Mutations in a minibinder directed at SixA

The target is the phosphohistidine phosphatase SixA from Candidatus Jorgensenbacteria.

Target sequence: MKIYTIRPGARDNVNADLIRVGRERAYKAGAILQKLGLGEETPLFSSPKQGALQTAEVVKEVCGFQGIAIVGWLDAVYLGDFLKEMFPLLKGMESPAAIFVGHSPHFEALLQAYFSDEISVEDGDVYEIDLDDRTAMKLS

Starting binder sequence: SIEERKRELYERVKEFGEKLGFKEPSFKELRSKLRKFERKLKELERSDFSDENKLELAEIMADNIERKLREIKAR

Predicted complex (target, then binder):
Amino acid sequence: MKIYTIRPGARDNVNADLIRVGRERAYKAGAILQKLGLGEETPLFSSPKQGALQTAEVVKEVCGFQGIAIVGWLDAVYLGDFLKEMFPLLKGMESPAAIFVGHSPHFEALLQAYFSDEISVEDGDVYEIDLDDRTAMKLS
Amino acid sequence: SIEERKRELYERVKEFGEKLGFKEPSFKELRSKLRKFERKLKELERSDFSDENKLELAEIMADNIERKLREIKAR
Repeated sequence: MKIYTIRPGARDNVNADLIRVGRERAYKAGAILQKLGLGEETPLFSSPKQGALQTAEVVKEVCGFQGIAIVGWLDAVYLGDFLKEMFPLLKGMESPAAIFVGHSPHFEALLQAYFSDEISVEDGDVYEIDLDDRTAMKLS
Repeated sequence: SIEERKRELYERVKEFGEKLGFKEPSFKELRSKLRKFERKLKELERSDFSDENKLELAEIMADNIERKLREIKAR
């Protein structure tokens, strides 16, 4: 099973709405994922934050996914081990892939295990994690 | 015993690197990777992850460092 992590594009300081550059990064993330040929029923999960939801909506549109599931454990303010929510969810899925729109530091903390060097996850970055091979790759 | 497993993983990576032939003059690269691994293990211990997920992530860290060392030697 493969999972994809997306950090939202740049947001304004008032409403946390995606700004033009942030929307452009969201479309690029969608284009990257579209090339993978993921099925329309691929689960797409998002943080409840406005910029994450807007990024997920762009990705949903570009890739033709059926919907967005909003989950609180992807929120930047979530305190705890978000993997205790994510991993059991993945084990219950029949889909070969799932997509998560979330935030630093959660994704950086997870992704650090997959790289020998230090990494920094930037706005609009897309990573692939192969859970079976225990590998990861930056797609963006 | 997270501490015991962390120690085992550190020694595993060290022995793996030495077996690949990371000796003088390439010993610095293995030492650098081991210092980064130790730092990542300390950060992982301070994280909010459960003990179960800390162990799983530590295993993944060791696997990926060993894979990277193998890639460097294959060049």

Every structure and outcome described here is a computed prediction, and none rests on a binding measurement.

The first trial makes the mutation N64V in helix 3 of the binder, where the asparagine lies against target Y114 and hydrogen bonds to the backbone of target R134. Predicted affinity rises, and the variant becomes the reference, the best design so far and the basis for further mutations. Valine keeps the Y114 contact and gives up the hydrogen bond, while binder R67 now bonds to the R134 backbone. A small nonpolar side chain probably suits the tyrosine ring better than an amide does.

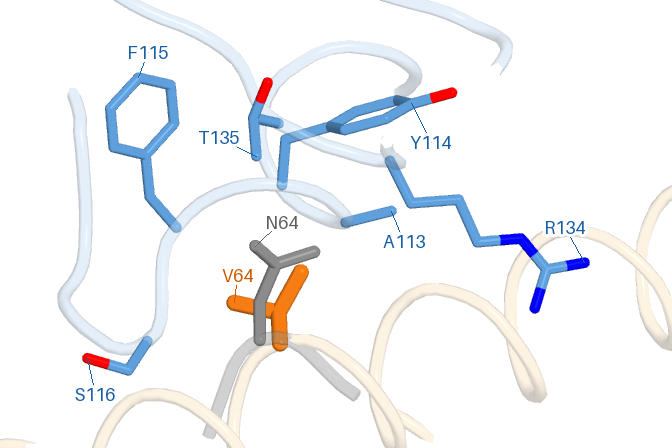
N64V beside target Y114, F115 and R134, with the old side chain in gray, the new one in orange and target residues in blue. In every panel, a dashed line is a polar contact in that particular model; a bond that most other predictions lack is treated as absent in the text.

The second trial pairs D48E, at a loop position with no steady target contact, with R67Y, which replaces an arginine that hydrogen bonds to the backbone of target D133 and R134. Predicted affinity falls sharply. The variant cannot be placed on the target with confidence. Loss of the arginine's hydrogen bonds is a plausible cause, although the two mutations are not separated.

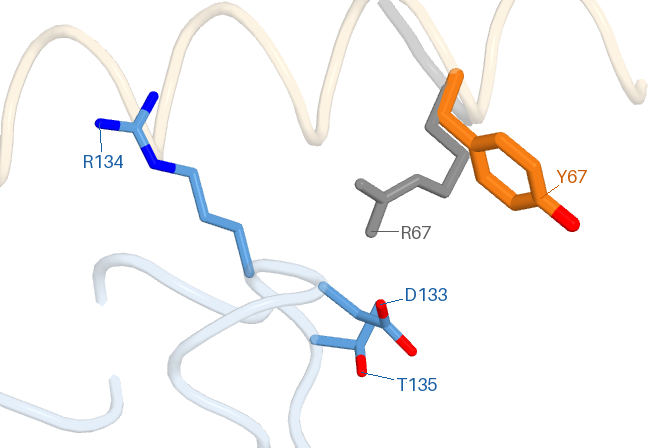
R67Y with target D133, R134 and T135.

In the third trial, S50T alters a loop serine that grazes target K84, and E59D shortens a helix 3 glutamate that only just reaches target R134. The pair is predicted to be advantageous and is carried forward. T50 rests against K84, the backbone of D59 hydrogen bonds to R134, and binder D48 gains a bond to the backbone of target G80. Either mutation, or both, may help to seat the binder.

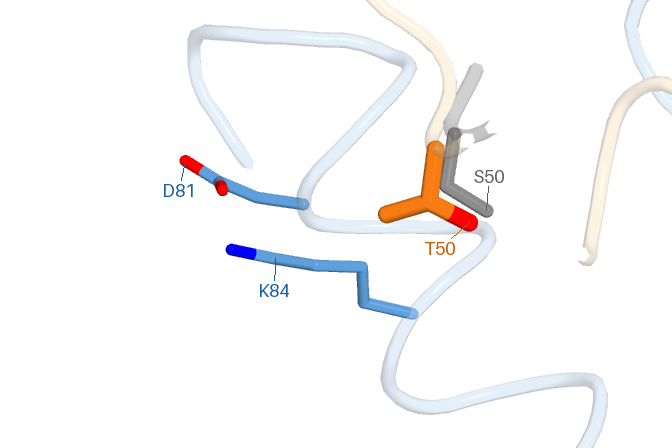
S50T near target D81 and K84.

The fourth trial, F49E, replaces a loop phenylalanine that lies against target L79, G80 and L83. Predicted affinity is much lower than for the reference. Glutamate retains only the L83 contact, and binder E56 and L57 both part from target F87. The leucine-rich patch probably favors a broad hydrophobic side chain over a carboxylate, which is costly to withdraw from water.

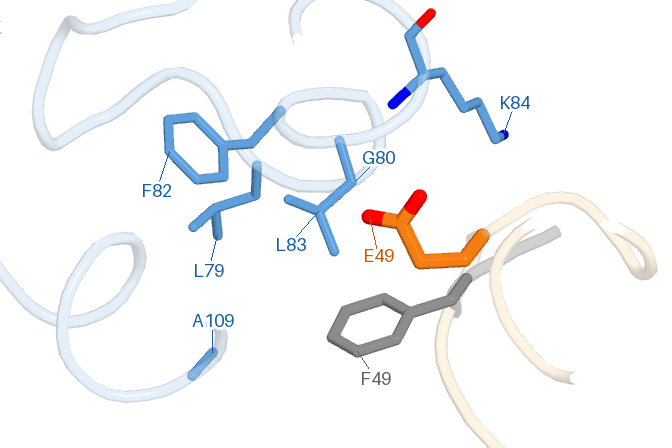
F49E among target L79, G80 and L83.

The fifth trial combines R39A, I60V and V64I. In the reference, binder R39 has no steady partner, I60 touches target A113, Y114 and R134, and V64 touches target Y114 and F115. The combination is predicted to be severely damaging. No reliable binding arrangement emerges. Shrinking one side chain and enlarging another around Y114 may spoil a close fit, but a contribution from R39A cannot be excluded.

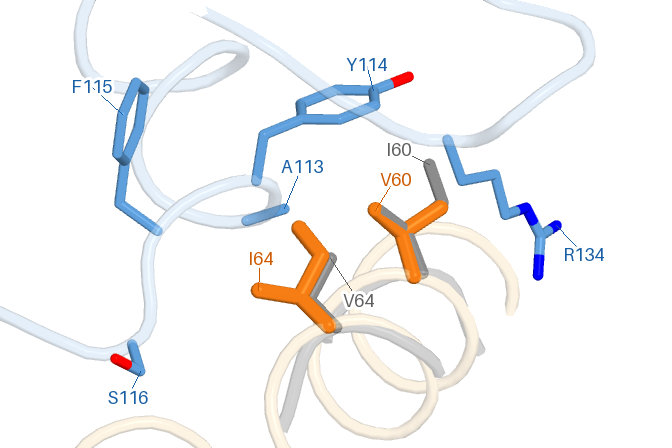
V64I and I60V, overlaid on the earlier design's pose, with target A113, Y114, F115 and R134.

The sixth trial, T50W, puts tryptophan in place of the loop threonine that contacts target K84. The variant is inferior by the score. W50 finds no lasting contact, and the binder shifts on the target. Binder K36 loses its salt bridge to target D117, and binder K40 its bonds to the backbone of target F115 and S116. The bulky ring may be hard to accommodate in the original pose.

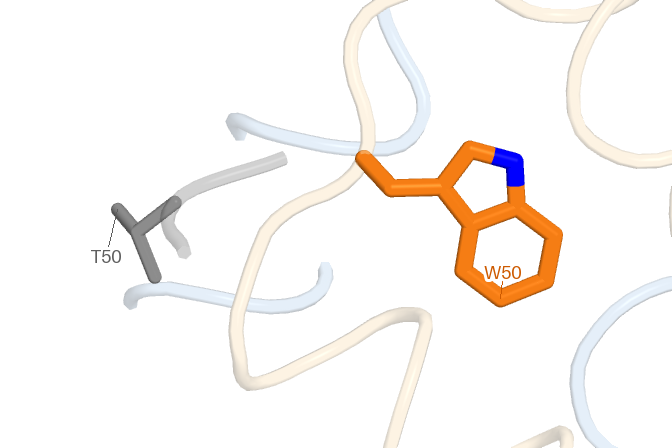
T50W, with the old binder laid onto the new pose and no target residue near enough to be drawn.

The seventh trial introduces K40E, L57T and M61A. K40, in helix 2, lies against target Q112 and bonds to the backbone of target F115 and S116, while L57 and M61, in helix 3, touch target F87 and A113 respectively. Predicted affinity falls steeply. The modelled complex is too uncertain to show new contacts. A negative charge near target D117 and E118 could be responsible, as could the reduced hydrophobic surface on helix 3.

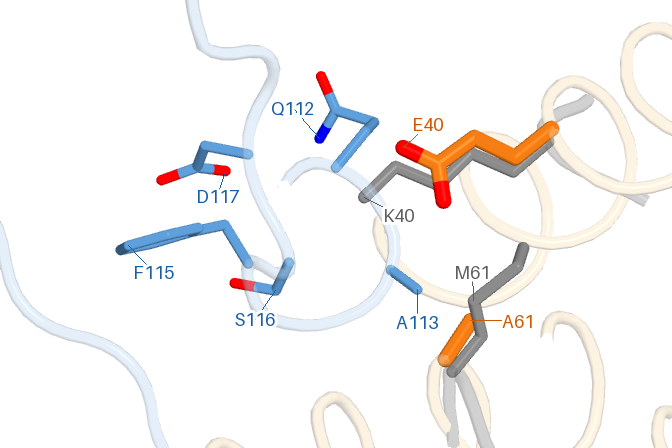
K40E and M61A, overlaid on the earlier design's pose, with target Q112, A113, S116 and D117.

The eighth trial makes R67Q alone, replacing the arginine bonded to the backbone of target D133 and R134. This mutation is predicted to be strongly damaging. Glutamine merely brushes target D133 and T135, and the salt bridge from binder E56 to target R134 disappears. The reach and multiple hydrogen bond donors of arginine appear to matter here, which would also fit the result with tyrosine in the second trial.

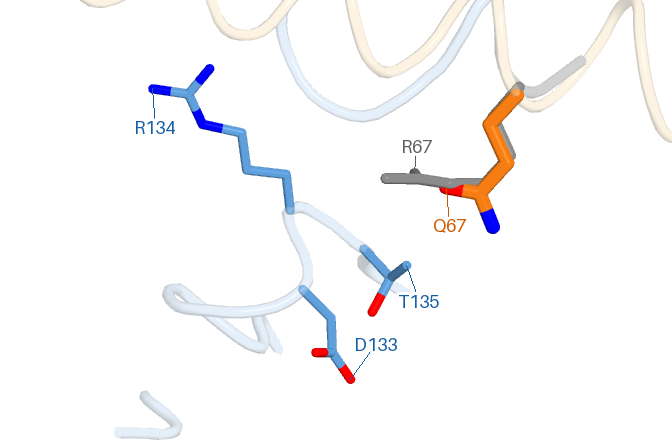
R67Q beside target D133, R134 and T135.

The ninth trial, N53I, changes a helix 3 asparagine that sits against target L83 and F87. Predicted affinity is lower. Isoleucine keeps both contacts and adds target K84, but binder T50 loses its contact with K84 and binder D48 its bond to target G80. The branched side chain may disturb the neighboring loop, so a hydrophobic substitution need not help even beside hydrophobic target residues.

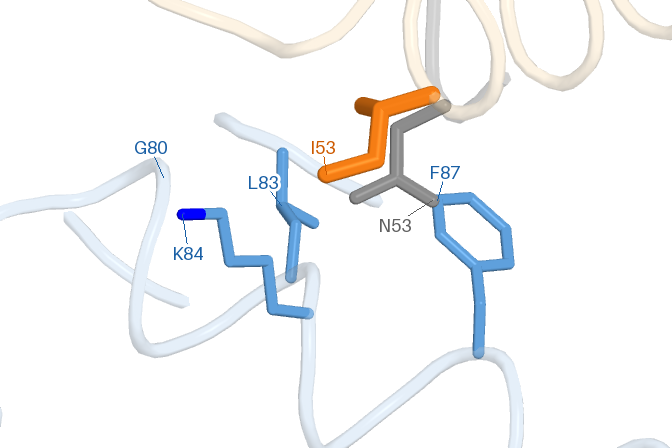
N53I with target L83, K84 and F87.

In the tenth trial, K40Y alone replaces the lysine that meets target Q112 and the backbone of target F115 and S116. By the score, the variant is far inferior to the reference. Its position on the target is unresolved. A rigid, neutral ring is probably a poor substitute for a flexible, positively charged donor beside this acidic target loop.

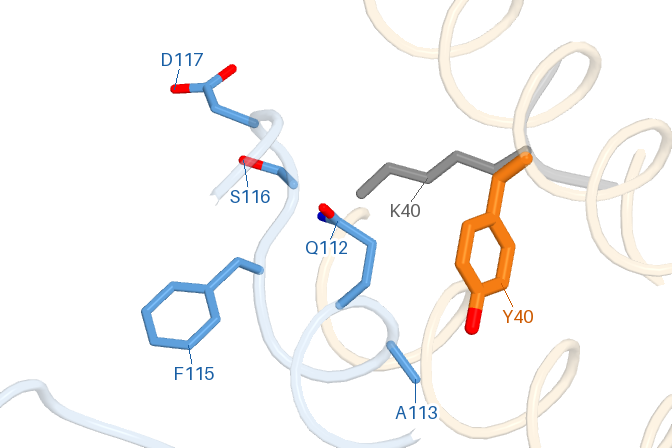
K40Y, overlaid on the earlier design's pose, with target Q112, F115 and S116.

The eleventh trial makes N53M, L57F and D59Q along helix 3. N53 touches target L83 and F87, L57 also touches F87, and D59 bonds through its backbone to target R134. Together the mutations are predicted to be highly damaging. No dependable pose is found. Two larger side chains may crowd F87, though their effect cannot be separated from that of removing the charge near R134.

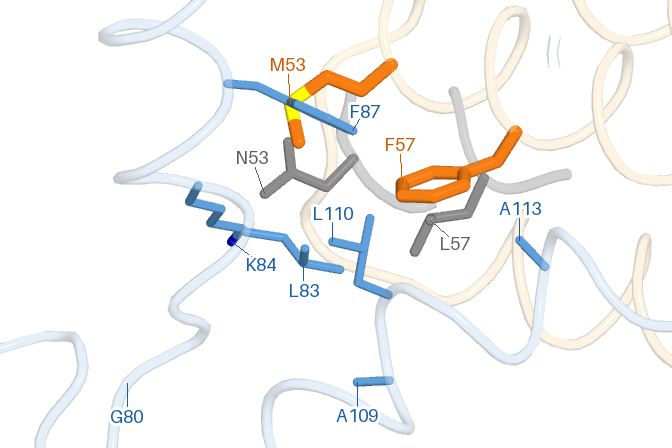
L57F and N53M near target L83, F87 and A113.

The twelfth trial joins I65H, at a residue in marginal contact with target S116, to R67L, at the arginine that bonds to the backbone of target D133 and R134. There is a large fall in predicted affinity. The placement of the binder becomes uncertain. A leucine side chain cannot donate hydrogen bonds, so the result agrees with the other replacements of R67, although histidine may contribute.

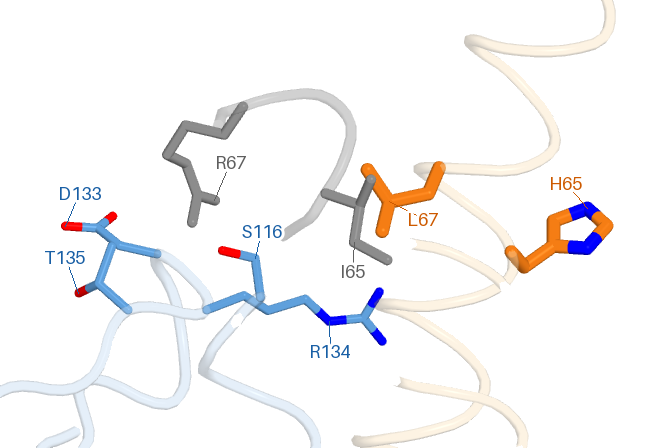
R67L and I65H, overlaid on the earlier design's pose, with target S116, D133 and R134.

The thirteenth trial comprises K40H, I60H and D63N. K40 engages target Q112, F115 and S116, I60 lies against target A113, Y114 and R134, and D63 forms a salt bridge with R134. Predicted affinity is far lower. With no trustworthy complex to inspect, the candidate causes are a shorter reach at position 40, a polar ring at a nonpolar contact and the loss of a charge pair.

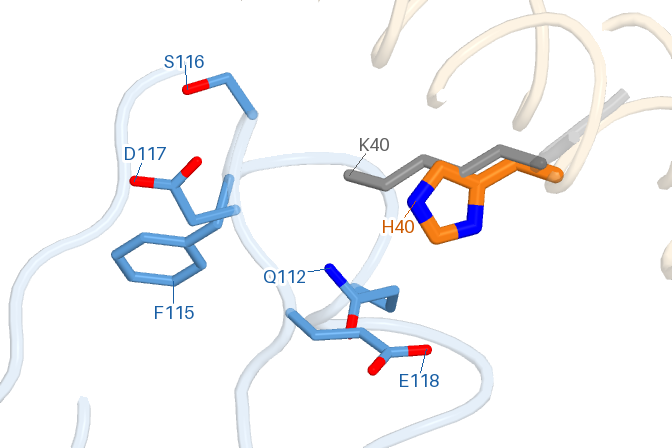
K40H, overlaid on the earlier design's pose, with target Q112, S116, D117 and E118.

The fourteenth trial brings together N53S, I60L and K68P. N53 contacts target L83 and F87, I60 contacts target A113, Y114 and R134, and K68 rests on target S116. This variant is greatly inferior by the score. It adopts no well-defined position on the target. Proline lacks a backbone amide hydrogen and may distort helix 3, while the other two mutations could alter its fit.

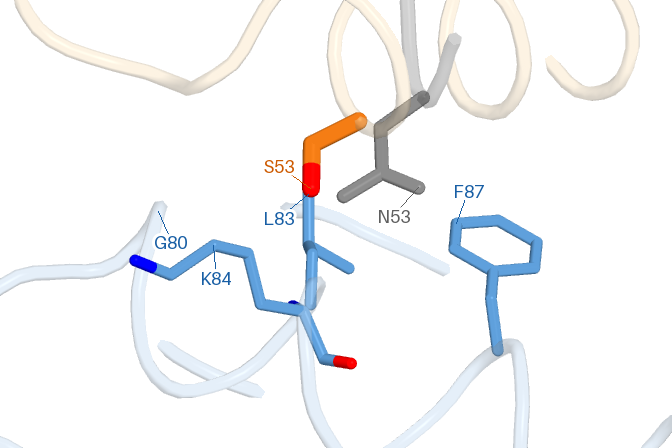
N53S, overlaid on the earlier design's pose, with target L83, K84 and F87.

The fifteenth trial, K33Y, replaces a helix 2 lysine that hydrogen bonds to target S116 and forms a salt bridge with target D117. The mutation is predicted to be tolerated, with little change either way, and the reference is retained. Tyrosine lies against S116 and makes neither polar interaction. Those interactions may contribute little, or the new packing may compensate for them.

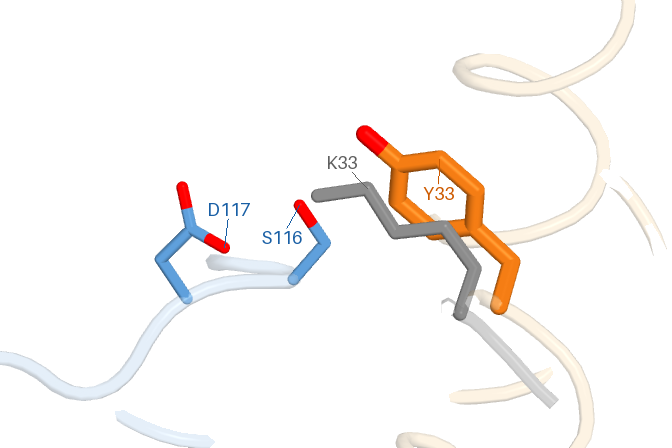
K33Y beside target S116 and D117.

The sixteenth trial combines R39N, F49L and M61I. R39 has no steady target contact, F49 covers target L79, G80 and L83, and M61 touches target A113. Predicted affinity falls markedly. N39 remains without a partner and I61 keeps the A113 contact, but L49 leaves L79 and G80, touching target D81 and L83. Binder D48 loses its bond to G80, while binder T50 and N53 gain bonds to D81. Loss of the phenyl ring is a likely cause, in line with F49E, but is not isolated here.

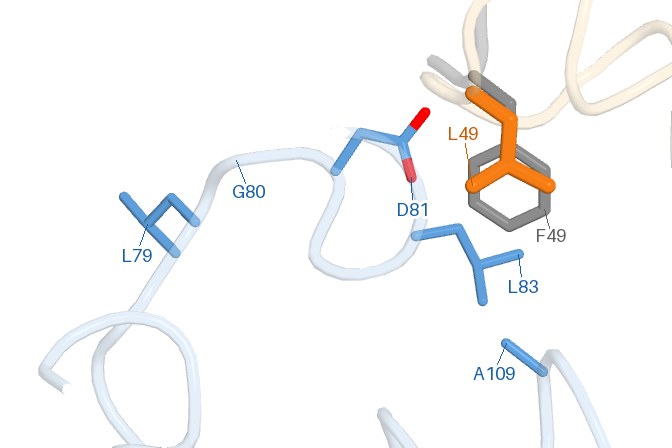
F49L among target L79, G80, D81 and L83.

The seventeenth trial makes E15K, K36F and T50S. E15, in helix 1, has no steady target contact, K36 forms a salt bridge with target D117, and T50 touches target K84. Predicted affinity is higher, and all three mutations pass into the reference. F36 lies against target S116 and D117, whereas K15 and S50 make no lasting contact. Binder K40 exchanges its backbone bonds for a salt bridge with target E118, and binder K33 gains a bond to the S116 backbone. The new ring may settle helix 2 against this loop, though the gain can be assigned only to the set.

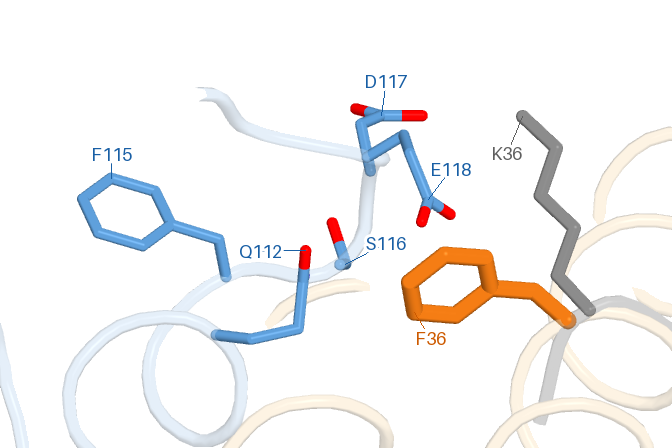
K36F with target S116, D117 and E118.

The eighteenth trial pairs K33L with I65N. K33 contacts target S116, bonds to its backbone and forms a salt bridge with target D117, while I65 only skims S116. Predicted affinity is essentially unchanged, and the reference stands. L33 scarcely reaches S116, but N65 hydrogen bonds to it, and binder F36 gains a contact with target E118. These gains may offset the losses, or the lysine may simply be dispensable, as K33Y also suggests.

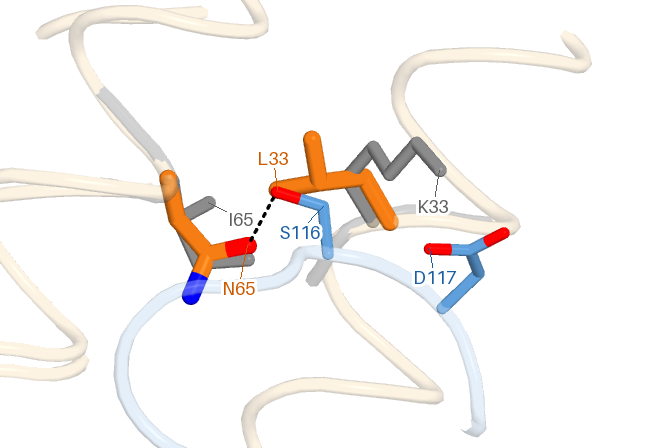
K33L and I65N near target S116 and D117.

The best design overall is that of the seventeenth trial, which is far superior to the starting binder by the score and has a confidently predicted interface. It carries E15K, K36F, E59D and N64V, with position 50 restored to serine.

Final binder sequence: SIEERKRELYERVKKFGEKLGFKEPSFKELRSKLRFFERKLKELERSDFSDENKLELADIMADVIERKLREIKAR

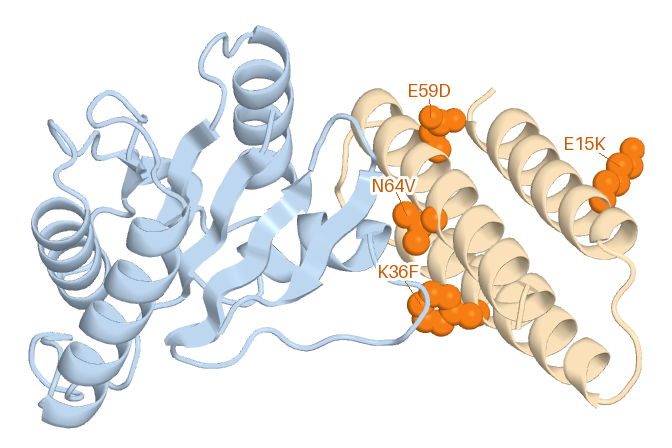
The whole final complex, with the target in pale blue, the binder in pale orange and side chains that differ from the start as orange spheres.

The predictions favor a binder that combines closely fitted hydrophobic contacts with long, basic side chains at particular sites. Single mutations give the clearest support to a phenyl ring at binder position 49 for target L79, G80 and L83, a compact valine at 64 for target Y114, an arginine at 67 for the backbone of target D133 and R134, and a lysine at 40 beside the acidic target loop containing D117 and E118. Asparagine is preferred to isoleucine at 53. Combined mutations give less certain support to binder L57 against target F87, binder I60 and M61 against target A113, aspartates at 59 and 63 around target R134, and phenylalanine at 36 against target S116 and D117. Binder position 33 is comparatively permissive.

The predictions disfavor an acidic residue at 49, tryptophan at 50 and every tested replacement of K40 or R67. Resizing several packing residues of helix 3 at once, or placing proline in it, also appears best avoided, although those mutations are seen only in combination.